# A nanobody against a halobacterial NUDIX hydrolase

A phenylalanine surrounded by acidic side chains is the landmark of this site on the target, a NUDIX hydrolase from Halobacteria. All structures and binding outcomes here come from computation, and none has been measured.

Target sequence: MDDYALVVNVDAAVVRGDEYLVIERSSEEDHAPGTLAFPGGKVEADVGADAVEETARREVREETGVEVGVVEYVTSGTFVADEGTDCLNVVARCEYESGEPEVREPEEIADAFWIGYEELLAHSDVPEYVAAYAEGVEESR

Starting nanobody: EVQLVESGGGVVQPGGSLRLSCVASRIDFRRARIAWYRQTPGNQRDWLATIKPGGTTHYADSVKGRFTVSRDNAKNTVYLQMNSLRPEDTALYYCRDVRRDYWGQGTLVTVSS

Numbering runs sequentially along each chain and follows no antibody scheme. The phenylalanine is target F113, which lies in a strand, as do target R16, E19, E24, D111 and W114. A target helix supplies E118, E119 and A122, and a loop adds H123, S124 and D125.

Every substitution is in the binder. Each variant is built on and compared with the working design, the best so far, which at first is the starting nanobody.

## Charged side chains facing the strands

What happens with R33→K in CDR1 and R99→K in CDR3?

Result: The variant scores far below the working design. Binder R33 forms salt bridges with target E24 and D111 and rests against F113, while binder R99 also pairs with D111. The lysine variant cannot be placed reliably. Since the charge is retained, the reach or flat shape of arginine may matter at one or both positions.

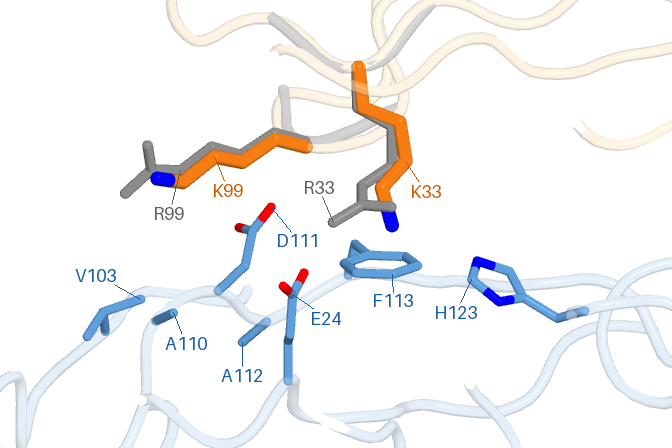
R33→K and R99→K, laid onto the earlier design's pose near target E24, D111 and F113, with old side chains gray, new ones orange and target residues blue. In every panel, a dashed line is a polar contact in that particular model; only those that persist from model to model count as bonds in the text.

How does R33→N fare alongside R96→D in CDR3?

Result: The pair is predicted to be strongly deleterious. Binder R96 pairs with target E19 but sits near the positive target R16, so aspartate could swap the attraction and the repulsion. Asparagine lacks the length and charge of binder R33. No dependable complex emerges to distinguish these effects.

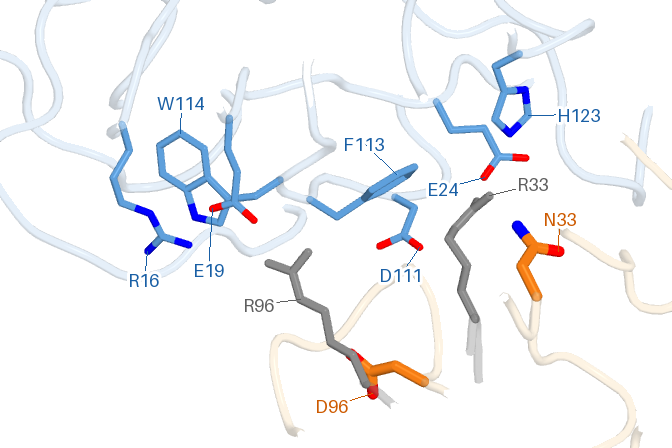
R33→N and R96→D, with target R16, E19, E24, D111 and F113.

What follows from T50→Y in CDR2 and D101→E in CDR3?

Result: This variant is far inferior by the score. Binder T50 hydrogen-bonds to target E119, and binder D101 forms a salt bridge with target R16. A ring may not fit where the small threonine sits, but the variant's placement is too uncertain to confirm that.

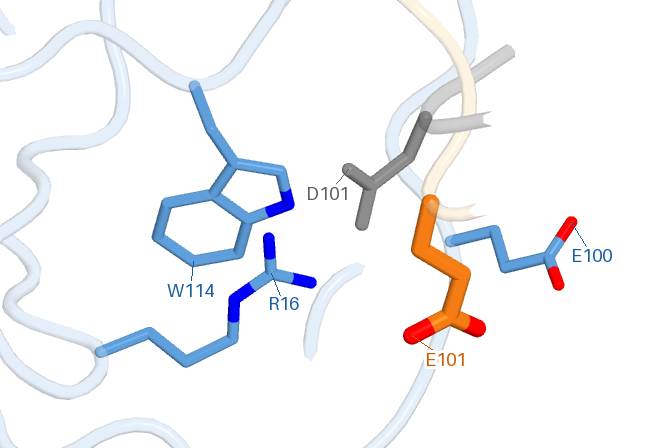
D101→E, laid onto the earlier design's pose near target R16, E100 and W114.

## CDR2 and the target loop

What do P53→G and H58→N do in CDR2?

Result: The variant scores above the working design and replaces it. Binder H58 lies against target E119 and H123 and hydrogen-bonds to E119. The smaller N58 keeps the H123 contact and bonds to the backbone of target S124 instead. Binder position 53 makes no lasting contact either way, though glycine may let the loop relax, so either substitution could contribute.

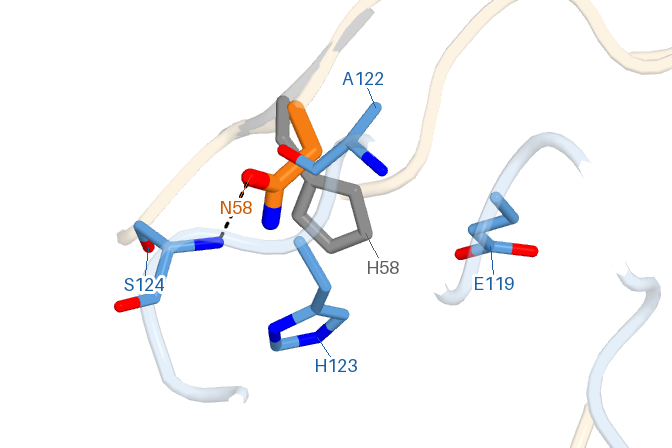
H58→N, with target E119, A122, H123 and S124.

## The salt bridges across the CDRs

How does CDR3 respond to R99→Q with D101→A?

Result: These substitutions are predicted to weaken binding greatly. They remove the charges that pair with target D111 and R16, and the model finds no convincing arrangement. Glutamine and alanine presumably offer too little in exchange.

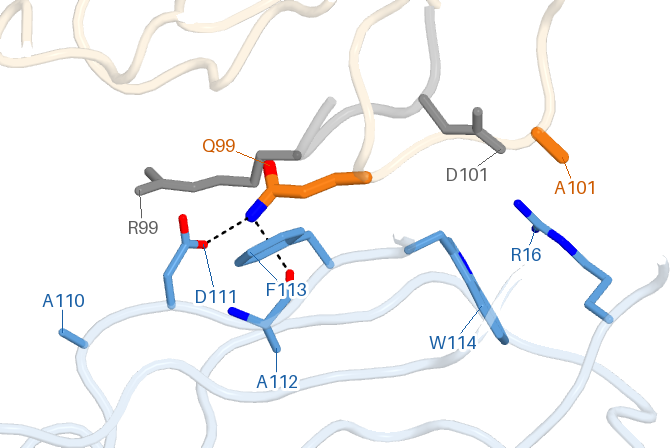
R99→Q and D101→A, with target R16, D111, F113 and W114.

What is the effect of R33→Y with R96→Q?

Result: The variant falls far below the working design by the score. Tyrosine could in principle stack on target F113, but neither new residue can form the arginines' salt bridges with target E24, D111 or E19. With no trustworthy pose, lost charge pairing remains an inference.

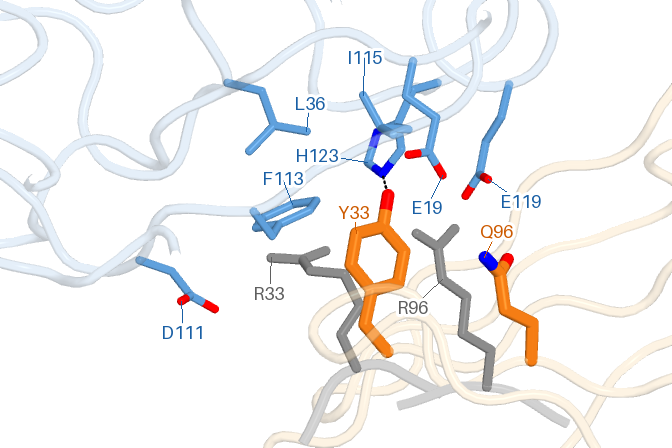
R33→Y and R96→Q, with target E19, D111, F113 and E119.

What if R33→N comes with T56→R in CDR2?

Result: A large loss in binding is predicted. Binder T56 only grazes target S124, whereas binder R33 reaches target E24, D111 and F113. Net charge is unchanged, yet the docking becomes uncertain, which suggests that the location of a positive charge matters.

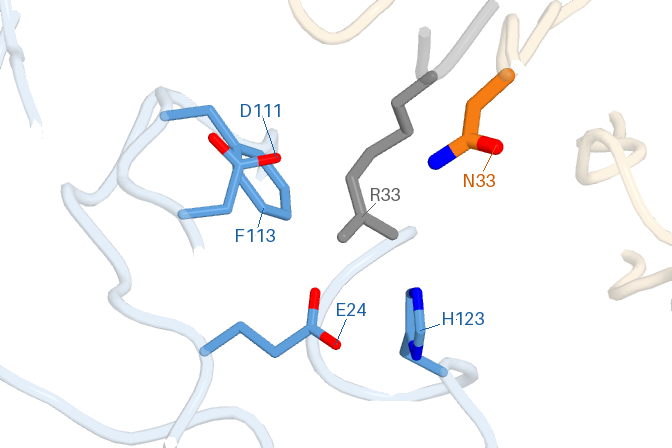
R33→N, with target E24, D111, F113 and H123.

Where do R99→S and D101→Y leave the design?

Result: The pair is predicted to be about neutral and is not carried forward. The salt bridges from these positions to target D111 and R16 disappear, and binder S99 merely brushes the surface. Binder Y101, however, lies against target R16, E19 and W114 and hydrogen-bonds to the R16 backbone.

Elsewhere, binder V98 gains a backbone-to-backbone hydrogen bond with target W114. Binder W47 loses contact with target E118 and A122, and binder N58 loses its bond to target S124. The new contacts seem to offset the losses, so these CDR3 charges appear replaceable.

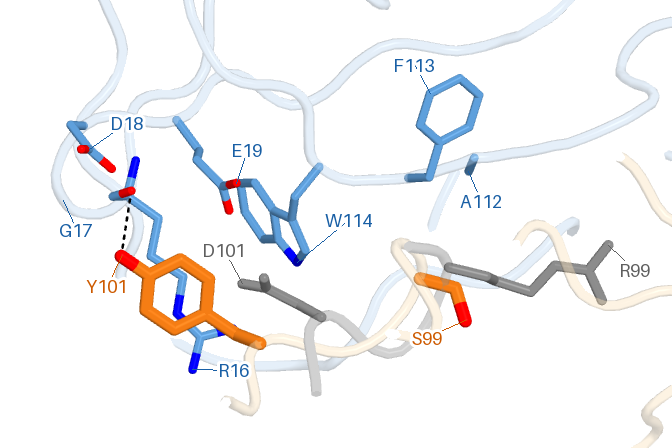
R99→S and D101→Y, with the old binder laid onto the new pose near target R16, E19, F113 and W114.

What comes of K52→T in CDR2 with D101→E?

Result: The variant is inferior by the score. Binder K52 bridges target E24 and D125, while the short, uncharged T52 holds no steady contact. Binder E101 keeps the salt bridge to target R16 and also leans against it. Losing the lysine is therefore the likelier cause, although it is not tested alone.

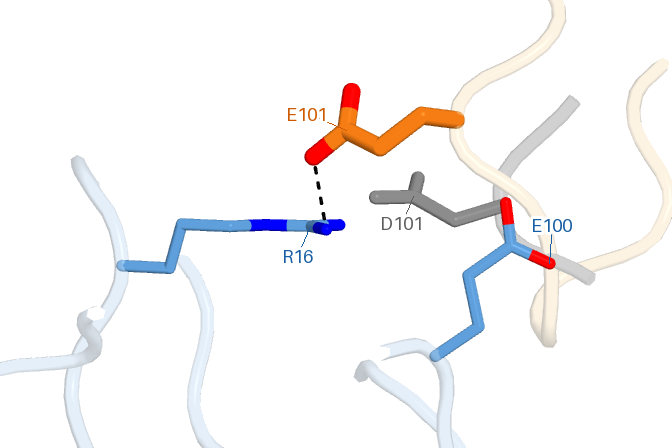
D101→E, with the old binder laid onto the new pose near target R16 and E100.

How do the amides of R96→Q and D101→N perform?

Result: Together they are predicted to be highly deleterious. Amides can hydrogen-bond, but they cannot reproduce the salt bridges to target E19 and R16. That loss may outweigh any relief from nearby like charges, though the variant has no reliable pose to inspect.

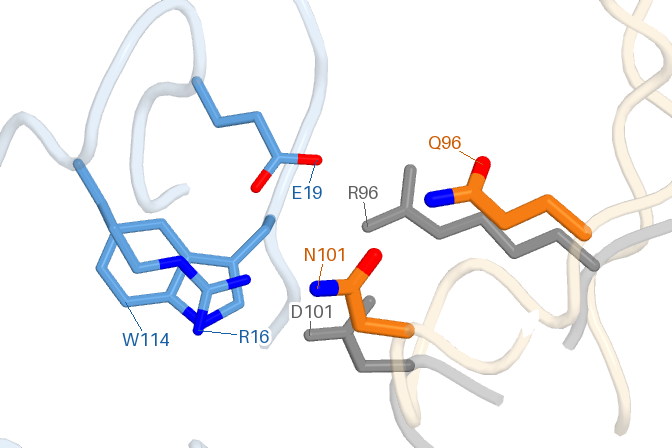
R96→Q and D101→N, with target R16, E19 and W114.

## Around target F113, the helix and the loop

What happens with G54→D in CDR2 and V98→Y in CDR3?

Result: The variant scores far above the working design and takes its place. Binder V98 contacts target F113. The larger Y98 keeps that contact and extends to target E119, touching it and forming a hydrogen bond. A ring tipped with a hydroxyl suits an aromatic patch beside an acid. Binder position 54 has no persistent contact before or after, so tyrosine is the more plausible contributor, but the two are not separated.

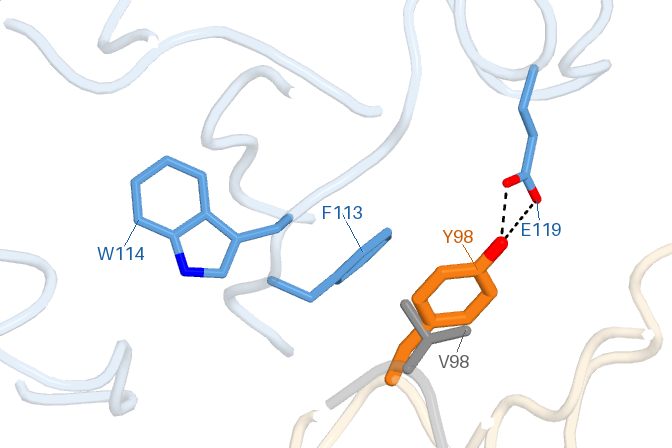
V98→Y, with target F113, W114 and E119.

What if N58→H and Y98→V restore the starting residues at those positions?

Result: Predicted binding weakens sharply. Binder H58 still touches target H123 but lacks the hydrogen bonds that N58 now makes to the side chain and backbone of target S124. Binder V98 retains target F113 and loses E119. Binder G53 and D54 remain, so they cannot sustain the advantage by themselves.

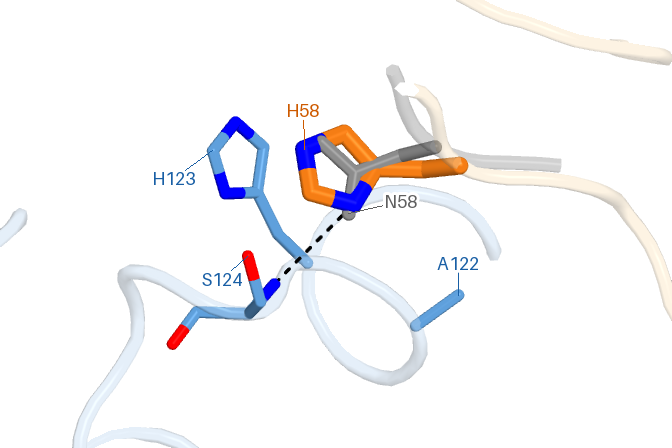
N58→H, with target A122, H123 and S124.

How does R33→D combine with R99→K?

Result: The score puts this variant far below the working design. Aspartate would face the acidic target E24 and D111, and lysine may copy the contact of binder R99 with D111 poorly. Repulsion is a reasonable explanation, although the model cannot settle on a complex.

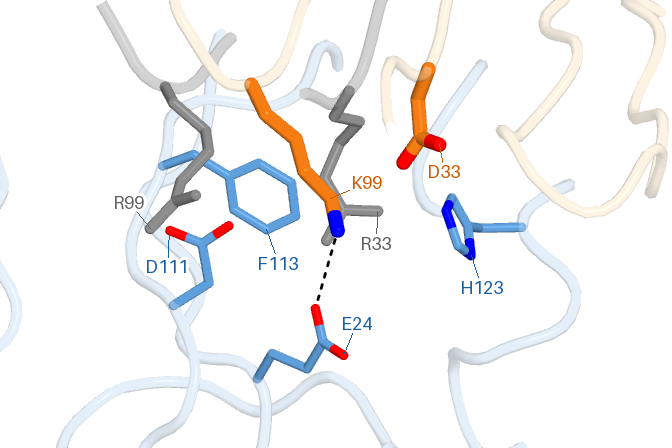
R33→D and R99→K, with target E24, D111, F113 and H123.

What do I34→L in CDR1 and N58→D change?

Result: The variant scores about level with the working design, which stays in place. Neither residue at binder position 34 engages the target steadily. Binder D58 preserves the contact with target H123 and the hydrogen bonds to S124, and also rests against S124. Binder R33 gains a hydrogen bond to target H123 but loses its bridge to D111, and binder K52 loses its bridge to target E24. These shifts may roughly cancel.

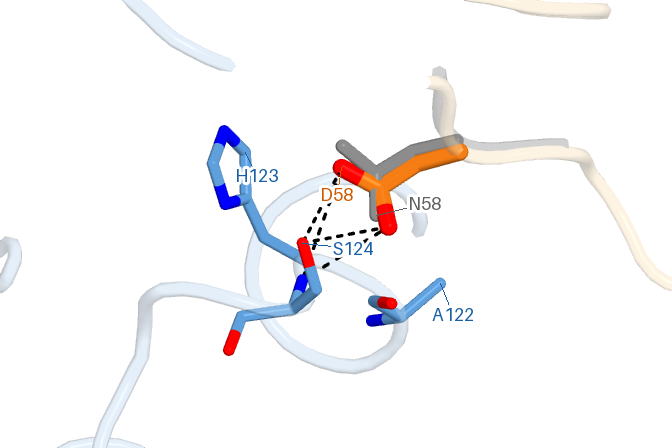
N58→D, with target A122, H123 and S124.

What is the outcome of K52→Y with Y98→L?

Result: This pair is predicted to weaken binding severely. Tyrosine removes the charge that binder K52 offers target E24 and D125. Leucine lacks the ring and hydroxyl that binder Y98 presents to target F113 and E119. Either loss could matter, and the new contacts cannot be assigned with confidence.

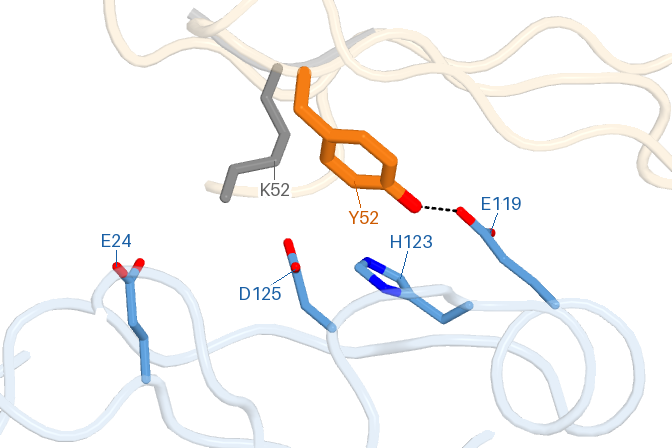
K52→Y, with target E24, E119, H123 and D125.

## The whole interface

The best design overall carries P53→G, G54→D, H58→N and V98→Y. It scores far above the starting nanobody, and its interface is predicted with confidence.

Final sequence: EVQLVESGGGVVQPGGSLRLSCVASRIDFRRARIAWYRQTPGNQRDWLATIKGDGTTNYADSVKGRFTVSRDNAKNTVYLQMNSLRPEDTALYYCRDYRRDYWGQGTLVTVSS

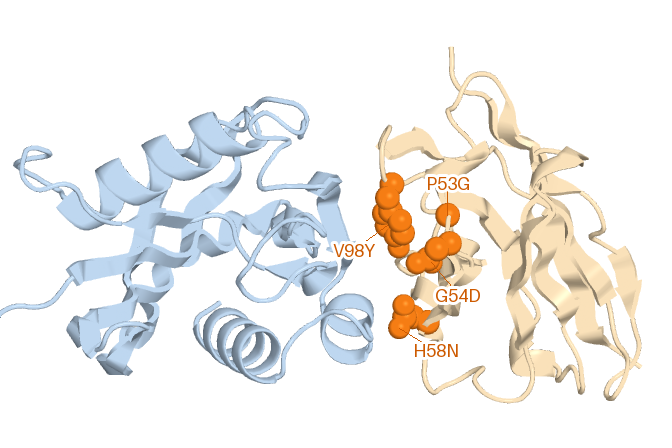
The final complex, with the target pale blue, the binder pale orange and side chains that differ from the start as orange spheres.

The predictions favor positive side chains placed directly opposite the target's acids. Binder R33 faces target E24 and D111 while covering F113, binder K52 faces target E24 and D125, and binder R96 faces target E19. Binder R99 and D101 complement target D111 and R16, although serine and tyrosine together score similarly there.

Between strand and helix, the favored design has tyrosine at binder position 98 to span target F113 and E119. Binder W47, in the framework, lies along the helix and joins the small T50 in hydrogen-bonding to target E119. At binder position 58, a short polar residue such as asparagine, or possibly aspartate, suits target H123 and S124.

The predictions argue against replacing binder R33, even with lysine, against removing the charge at 52 or 96, and against neutralizing 99 and 101 without new contacts to compensate. A bulky residue at 50 or an aliphatic one at 98 also looks unfavorable. Because the substitutions come in pairs, each of these single-position preferences is an inference.